Editing an antibody against a glutaredoxin domain

The antibody covered a face of its target made of a helix, the loops at either end of it and a neighboring strand. The target was a glutaredoxin domain-containing protein from Actinomycetes, and this face mixed acidic and basic side chains with exposed hydrophobic ones.

The target sequence: MSNVTIYATDWCPYCKALLRGLEGQEFDLIDVDQDEEAGEWVKSVNNGNRVVPTVLFSDGTHATNPPAAEVIAKLEALA

The starting antibody Fv: VH: QVKLVQSGAEVKKPGASVKVSCKASGYNFGYDSVAWVRQAPGQGLEWIGEIALFFRRTNYAQKFQGRATMTADTSTSTVYMELSSLRSEDTAVYYCARIVLRGYRMDVWGQGTTVTVSS VL: DIQMTQSPSSLSASVGDRVTITCQASQDIDGGLNWYQQKPGKAPKLLIYYTSRLQSGVPSRFSGSGSGTDYTFTISSLQPEDIATYYCQQHYDIPSTFGGGTKVEIK

The predicted pose of the binder on its target:
């Protein structure tokens, strides 16, 4: 169980950059191309657009295409 | 202890197919991807494609589209690469390598499989 | 496809010398560049990933730098065991592509 879920797709440059920046961090990963409900949730928090990466935190907040430093800072606050 | 072990050398005639196996051990097989890279004698490294196990996709360099097929058997932790319609220029050492999902690097390589295509 | 132009194609240096190898990408790859070492008859070995991150177990004399299209690999003090061919690789956009390689020898 992690404090953060990353919604991503294969070969998405921003997704790859985020995952590289989160090396050493605990997170869950969802492929929005394999999970219809995840894709719908991503659209629901992005004005109907399927934007990746989108990040969901355990406190229910979310961020769209955040830099890795922002995700790490939030994870430290949730710890 | 992460290890990739490939099948043995193959000698094929032009027009045949070859299927190379790559057995993984020592890590969560279904998470990281496996790339296939070849090297012709005296030449550099050429990326053929990958099987992205987490994303359940195969991605091929355009040069190999239609000739290369990559599959996986999760029950045996084994990946396969099949190359059809072989020609002499397909003579090479074929490597599999793990692509670490959380850093996009080929950190562990198989020992290589020599495929020789000759009439 | 993103072409990787690696130079020089070969070089010869003395033990203790600083060795520098460059790769130029045909378009911006945003740091998505790895470096591999290959000794004759062996599989490649990862040294550096994402431009400058040292792979676990790799000696600190190896380093990488760069941005955009221009990337550099450095051996700060060449050792006898560093005789090998070195390759850059972009893993930014599909298909992944390698540089042509640099053969490093001891004179």
């Amino acid at each position: 169980m992690s404090n953060v879920t990353i919604y991503a797709t294969d070969w998405c440059p921003y997704c790859k950059a985020l995952l590289r920046g989160l090396e050493g961090q605990e997170f869950d990963l969802i492929d929005v191309d394999q999970d219809e409900e995840a894709g719908e949730w991503v659209k629901s928090v992005n004005n109907g657009n399927r934007v990746v990466p989108t990040v969901l935190f355990s406190d229910g907040t979310h961020a769209t295409n955040p830099p890795a430093a922002e995700v790490i800072a939030k994870l430290e606050a949730l710890a | 202890q992460v290890k990739l072990v490939q099948s043995g050398a193959e000698v094929k005639k032009p027009g045949a197919s070859v299927k190379v196996s790559c057995k993984a051990s020592g890590y969560n097989f279904g998470y990281d991807s496996v790339a296939w890279v070849r090297q012709a004698p005296g030449q550099g490294l050429e990326w053929i494609g990958e099987i992205a196990l987490f994303f359940r996709r195969t991605n091929y360099a355009q040069k190999f589209q239609g000739r290369a097929t990559m599959t996986a058997d999760t029950s045996t932790s084994t990946v396969y690469m099949e190359l059809s319609s072989l020609r002499s220029e397909d003579t090479a050492v074929y490597y599999c390598a793990r692509i670490v999902l959380r850093g996009y690097r080929m950190d562990v390589w198989g020992q290589g499989t020599t495929v020789t295509v000759s009439s | 496809d993103i072409q990787m132009t690696q130079s020089p194609s070969s070089l010869s240096a003395s033990v203790g010398d600083r060795v520098t190898i460059t790769c130029q990408a045909s378009q911006d790859i945003d740091g998505g560049l790895n470096w591999y070492q290959q000794k004759p008859g062996k599989a490649p070995k990862l040294l550096i990933y994402y431009t400058s991150r040292l792979q676990s177990g790799v000696p600190s004399r190896f380093s990488g730098s760069g941005s955009g299209t221009d990337y550099t690999f450095t051996i700060s003090s060449l050792q006898p065991e560093d005789i090998a061919t070195y390759y850059c690789q972009q893993h930014y956009d599909i298909p992944s592509t390698f540089g042509g390689g640099t053969k490093v020898e001891i004179k």

Antibody residues are marked VH or VL and numbered sequentially along each chain; residues without a chain label belong to the target. All structures and binding outcomes here were computed, not measured.

In the starting model, CDR-H2 lay over the loop around D10 and the stretch from L29 to Q34. CDR-H3 reached the helix and F27, while VL ran from W11 along the helix to E23. Each step edited the best design so far, the incumbent, and was compared with it.

Step 1, VH R102→E, came out behind in the prediction. The CDR-H3 arginine had rested against F27 and hydrogen bonded to the backbone of Q25 and F27. The variant could not be placed with confidence, but glutamate cannot donate hydrogen bonds to backbone carbonyls, and its charge may have been unwelcome near an acidic loop.

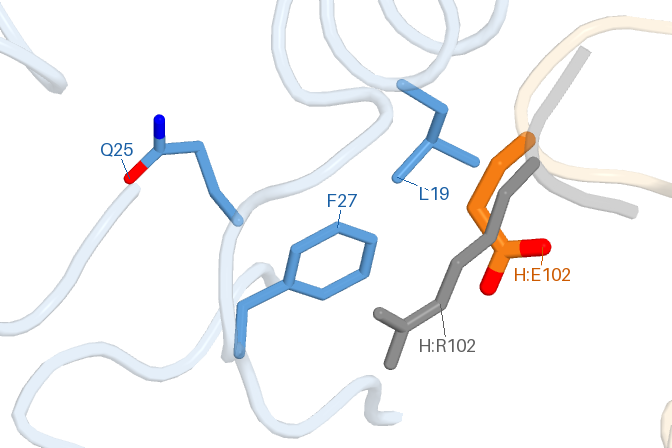
VH R102→E overlaid on the earlier pose near L19, Q25 and F27, with the old side chain in gray, the new one in orange and target residues in blue. Here and below, any dashes link polar atoms that lie close in one sampled model; a bond that most other predictions lack is treated as absent in the text.

Step 2 was VL Y50→K, and predicted binding was weaker. The tyrosine, in CDR-L2, had leaned on R20. No reliable pose emerged, though replacing a ring with a positive charge beside an arginine would be expected to cost packing and add repulsion.

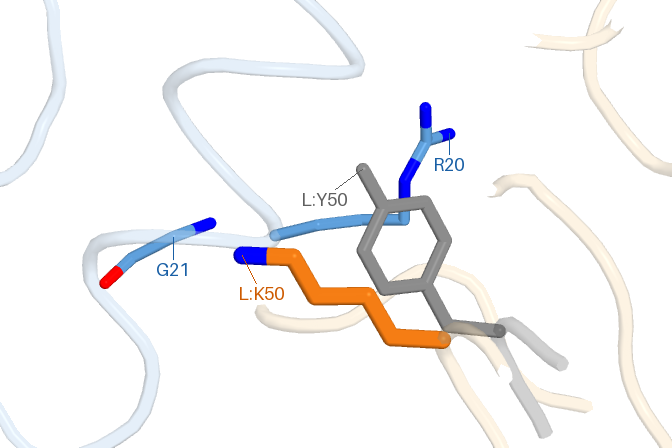
VL Y50→K beside R20 and G21.

Step 3 combined VL H91→N + D93→G + I94→L in CDR-L3 and was predicted to be deleterious. VL H91 had hydrogen bonded to K16 and, like VL I94, sat against W11, which VL D93 only grazed. With an uncertain pose and several edits at once, the loss could not be assigned to any one of them.

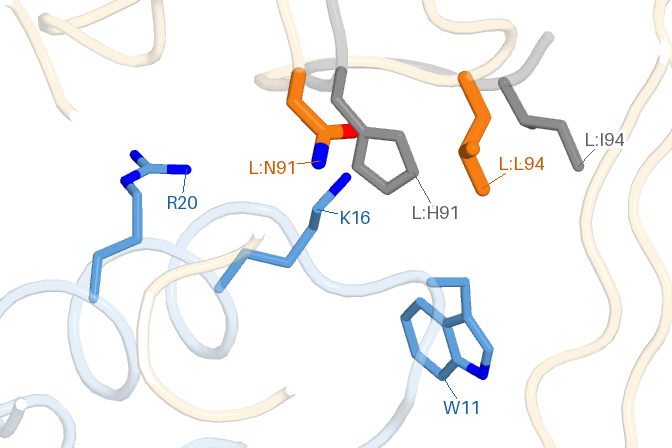
VL H91→N and VL I94→L with W11, K16 and R20.

With step 4, VL Y49→K, the antibody was predicted to bind more weakly. This framework tyrosine had lain against E23 and hydrogen bonded to it. Lysine might seem a natural partner for glutamate, but the model settled on no dependable arrangement. VL R53 and VH R105 already paired with E23, so another positive charge may have crowded the site.

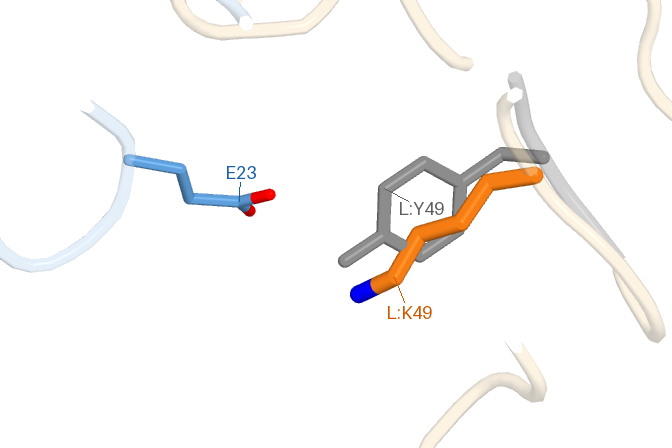
VL Y49→K overlaid on the earlier pose, next to E23.

Step 5, VL H91→W, was predicted to be damaging. The histidine had fitted against W11 while bonding to K16 through both side chain and backbone. Tryptophan is bulkier and cannot accept a side-chain hydrogen bond from lysine in the same way, a plausible explanation, although the variant's placement was unresolved. The starting design remained the incumbent.

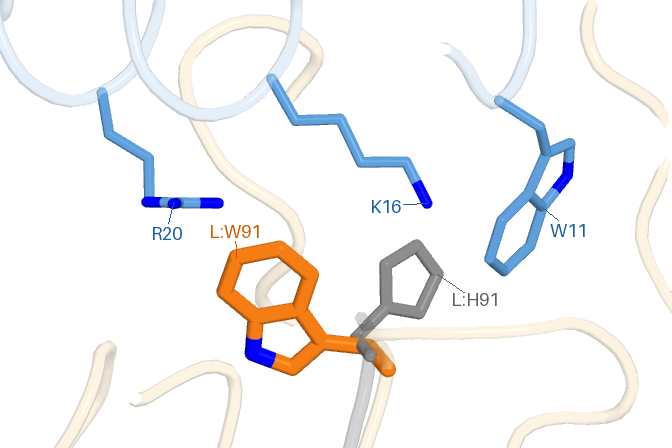
VL H91→W among W11, K16 and R20.

Step 6, VL H91→D + Y92→W, came out ahead in the prediction. The aspartate gave up histidine's contact with W11, kept the backbone hydrogen bond to K16 and formed a salt bridge with R20. The tryptophan spread across P13 and Y14, where tyrosine had covered only P13. Elsewhere, VH F54 reached I30 and VH G103 made a backbone-to-backbone bond with L19, while VH R102 lost its bond to Q25. An acid facing the basic helix and a broader ring both made chemical sense, but their contributions could not be separated. The pair was carried forward.

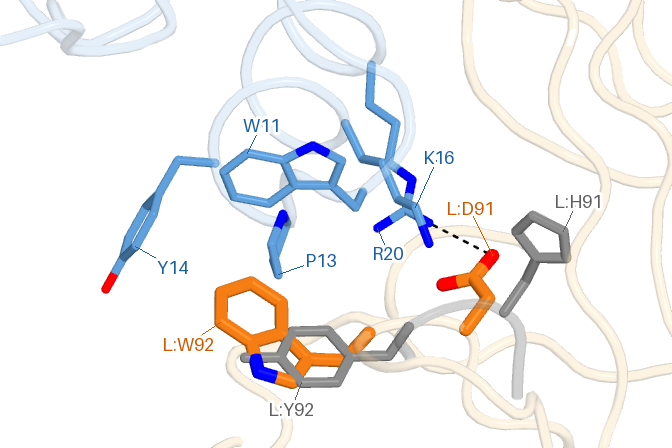
VL H91→D + Y92→W with W11, P13, Y14, K16 and R20.

In step 7, VH F55→L, predicted binding was much weaker. This CDR-H2 phenylalanine had nestled against T9, D10 and D31, with its backbone bonded to Q34. Leucine kept the hydrophobic character but yielded no trustworthy pose, suggesting that the size and flatness of the ring mattered.

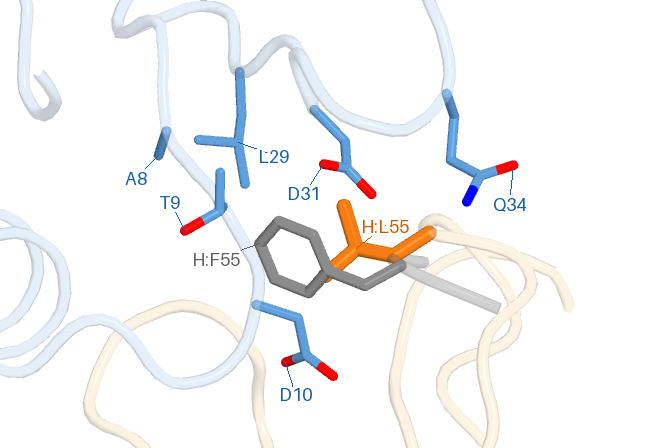
VH F55→L near T9, D10, L29, D31 and Q34.

Step 8, VH Y104→N, came out far behind in the prediction. In the incumbent, this CDR-H3 tyrosine lay along K16 and R20 and made a backbone hydrogen bond to R20. A small amide probably could not replace a ring resting on those long side chains, though the model was too uncertain to show this directly.

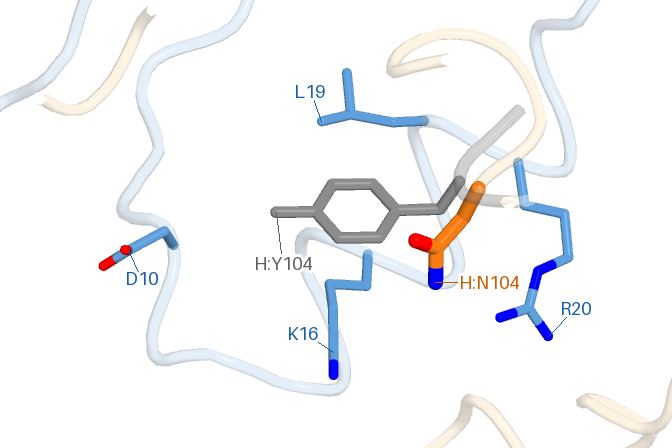
VH Y104→N near K16, L19 and R20.

Step 9, VH R102→N, was predicted to be beneficial. Asparagine stayed against F27 but exchanged arginine's hydrogen bond to the F27 backbone for bonds to the backbone of G24 and Q25. VL R53 also came to touch G21 and VL D91 added a backbone bond to R20, while VL Y49 lost its bond to E23. Read with step 1, this suggested that the loop suited a compact hydrogen bond donor and did not require a positive charge. The edit joined the incumbent.

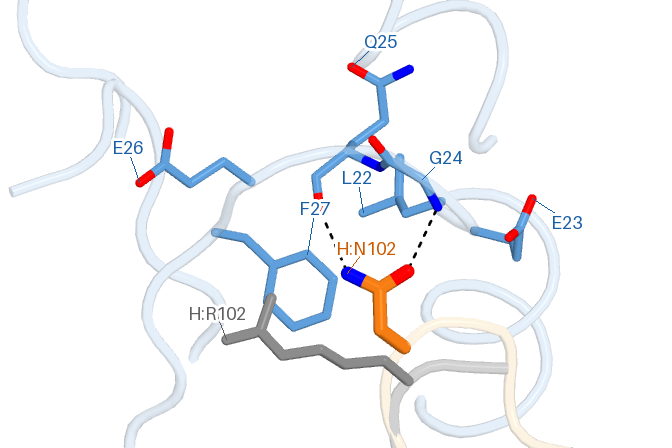
VH R102→N beside the stretch from L22 to F27.

Step 10 made VH F55→R + R57→Y + L101→F and was predicted to be strongly deleterious. It removed the ring that by now also touched L29, along with the salt bridge from VH R57 to D10. It also enlarged VH L101, which had only brushed L19, F27 and L29. The complex was not confidently modelled; losing the ring could account for the result, as in step 7, but the other edits may have contributed.

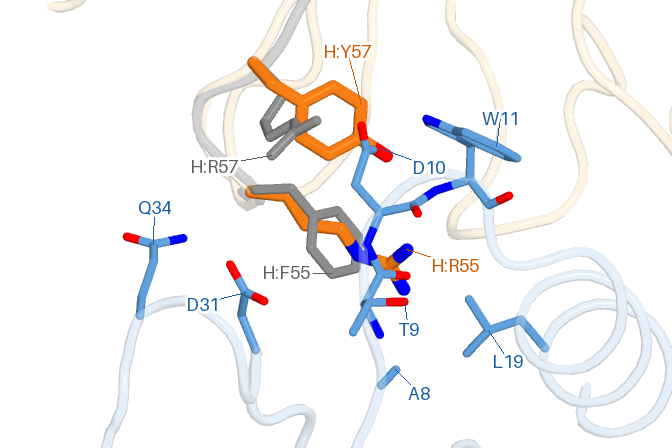
VH F55→R and VH R57→Y overlaid on the earlier pose, near T9, D10, W11, D31 and Q34.

Step 11, VL D91→E, came out behind in the prediction. The longer acid formed salt bridges with both K16 and R20, and VL Y49 regained its bond to E23. However, the backbone bond to R20 disappeared, as did the contact of VL R53 with G21. The shorter aspartate may have let VL sit more snugly on the helix. An additional salt bridge was no guarantee of a better design.

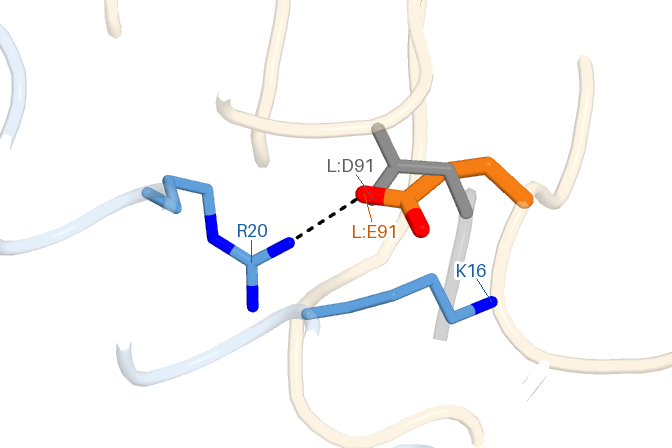
VL D91→E with K16 and R20.

For step 12, VH F55→L + N59→Q + L101→I, predicted binding was far weaker. Each swap looked conservative, but the set took the ring away from T9, D10, L29 and D31, lengthened the amide that bonded to D10 and reshaped a marginal contact. No convincing pose resulted. The leucine edit had been very costly alone, so little could be learned about its companions.

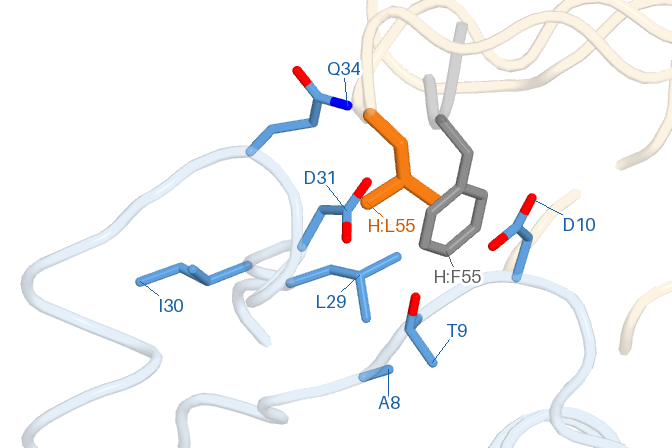
VH F55→L with T9, D10, L29, I30, D31 and Q34.

Step 13, VH F54→Y + VH N102→S + VL Y49→K, was predicted to be highly damaging. It added a hydroxyl to the ring on L29 and I30, shortened the side chain bonded to G24 and Q25, and again put lysine beside E23. The binding mode became uncertain, and only the lysine had been shown to be unfavorable by itself.

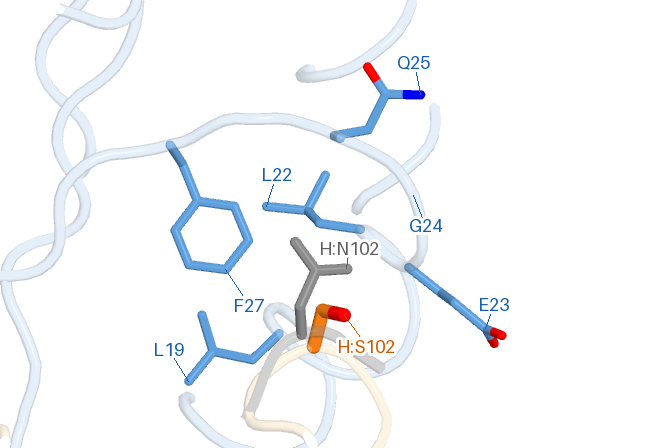
VH N102→S near L19 and the stretch from L22 to F27.

After step 14, VH R56→G + VH G103→P + VL W92→Y, the antibody was predicted to bind much more weakly. Glycine removed the side chain that held Q34, and tyrosine shrank the ring on P13 and Y14. Proline, which is rigid and lacks a backbone NH, may have disrupted the bond from VH G103 to L19. Without a credible pose, none could be singled out.

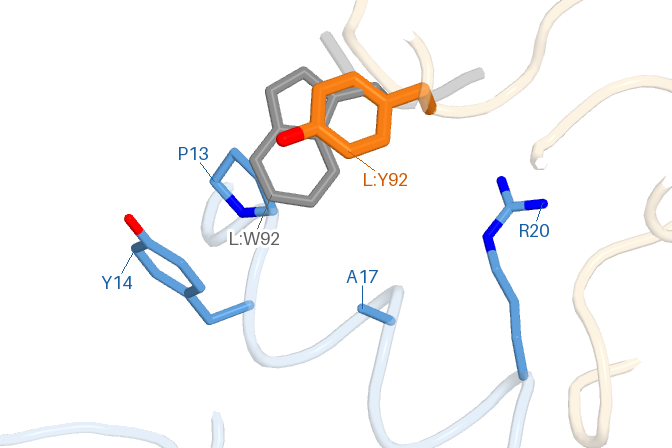
VL W92→Y with P13, Y14, A17 and R20.

Step 15, VH F54→W, was predicted to be deleterious. Tryptophan retained the L29 contact and the backbone bond to Q34, and added a hydrogen bond to the L29 backbone, but it no longer touched I30. As in step 11, VL Y49 regained its bond to E23 and VL R53 left G21. The larger ring may have nudged the antibody into a poorer fit. The design from step 9 remained the incumbent.

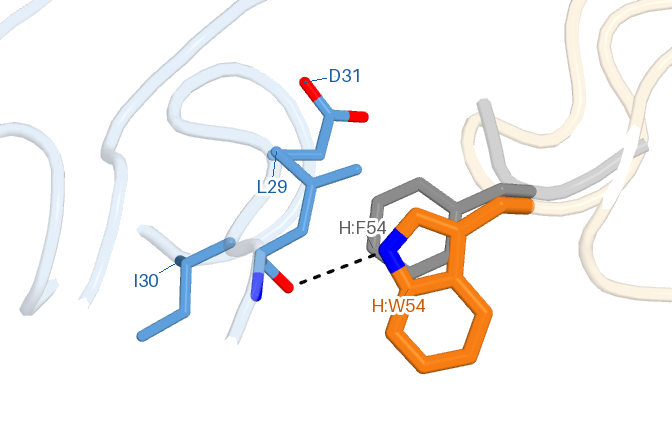
VH F54→W against L29, I30 and D31.

Step 16, VL Y49→I, was predicted to be advantageous. The tyrosine had rested on E23, whereas isoleucine made only a glancing contact with R20. The gains came from neighbors: VL R53 formed a salt bridge with E23, VH R105 pressed against E23, and VL Y50 reached A17. A smaller, uncharged side chain seemed to make room for the arginines without adding a charge of its own, as lysine had. The isoleucine was kept.

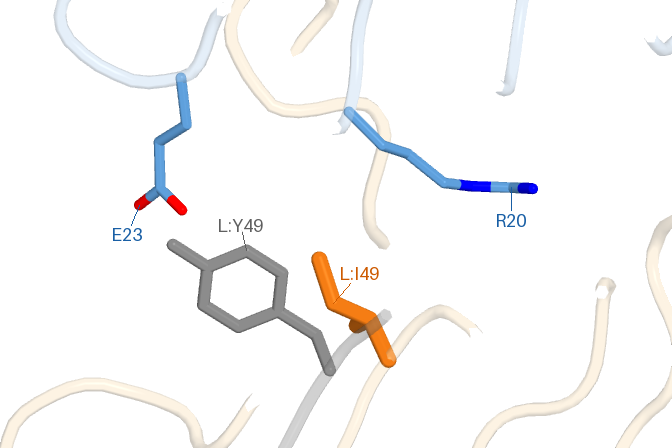
VL Y49→I with R20 and E23.

Step 17, VH R105→K, was predicted to be neutral. Lysine preserved the salt bridge to E23 but lost arginine's close packing against it, suggesting that charge mattered more than shape at this CDR-H3 position. The incumbent did not change.

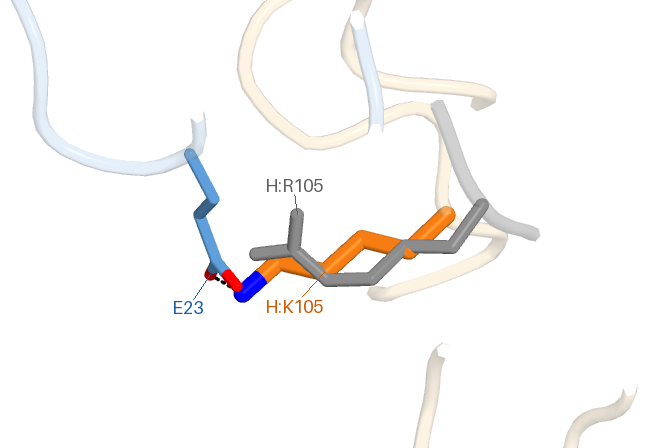
VH R105→K next to E23.

With step 18, VH V100→K + VH R105→K + VL D93→G, the antibody was predicted to bind more tightly. VH K105 both touched E23 and bridged to it. Neither residue at VH 100 contacted the target consistently, and the faint contact at VL 93 moved from W11 to K16. VL Q55 gained a hydrogen bond to E23, VH F55 gained contact with L29 and VL Y50 shifted from A17 to G21, while VH Y104 left R20. The edited residues' own contacts did not explain the gain, though a more positive antibody might suit this acidic target. All three edits were kept.

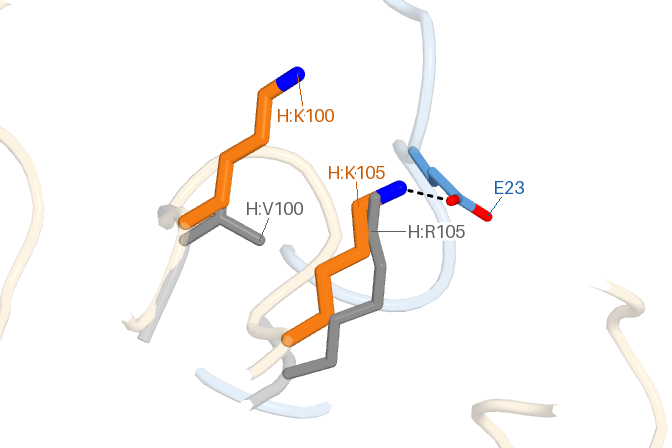
VH R105→K and VH V100→K, shown with E23.

That design was the best overall. It carried VH V100→K + R102→N + R105→K and VL Y49→I + H91→D + Y92→W + D93→G, had a confidently modelled interface and came out far ahead of the start in the prediction.

The final sequences: VH: QVKLVQSGAEVKKPGASVKVSCKASGYNFGYDSVAWVRQAPGQGLEWIGEIALFFRRTNYAQKFQGRATMTADTSTSTVYMELSSLRSEDTAVYYCARIKLNGYKMDVWGQGTTVTVSS VL: DIQMTQSPSSLSASVGDRVTITCQASQDIDGGLNWYQQKPGKAPKLLIIYTSRLQSGVPSRFSGSGSGTDYTFTISSLQPEDIATYYCQQDWGIPSTFGGGTKVEIK

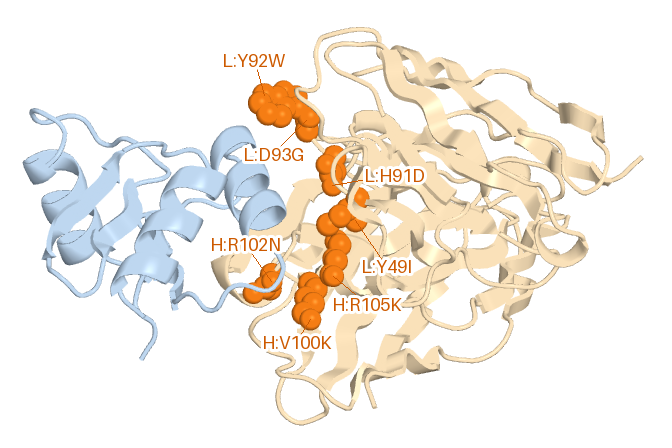
The whole final complex, with the target in pale blue, the antibody in pale orange and side chains that differ from the start as orange spheres.

The predictions favored aromatic rings at the center of the interface: phenylalanine at VH 55 against T9, D10, L29 and D31, phenylalanine at VH 54 along the strand, tyrosine at VH 104 on K16 and L19, and tyrosine at VL 50 on R20. Along the helix, they favored a short acid at VL 91 facing R20, together with tryptophan at VL 92 over P13 and Y14.

The loop after the helix was best served by asparagine at VH 102 and by positive charges at VH 105 and VL 53 around E23, with a modest hydrophobic side chain at VL 49 beside them. VH R56, R57 and N59 supplied polar contacts to Q34, D33 and D10, and VH G103 bonded to the L19 backbone, though none was tested alone.

The predictions argued against giving up the rings at VH 55 and VH 104 above all. They also disfavored lysine at VL 49 or VL 50, glutamate at VH 102, and larger side chains at VH 54 or VL 91, even when these offered a new hydrogen bond or salt bridge.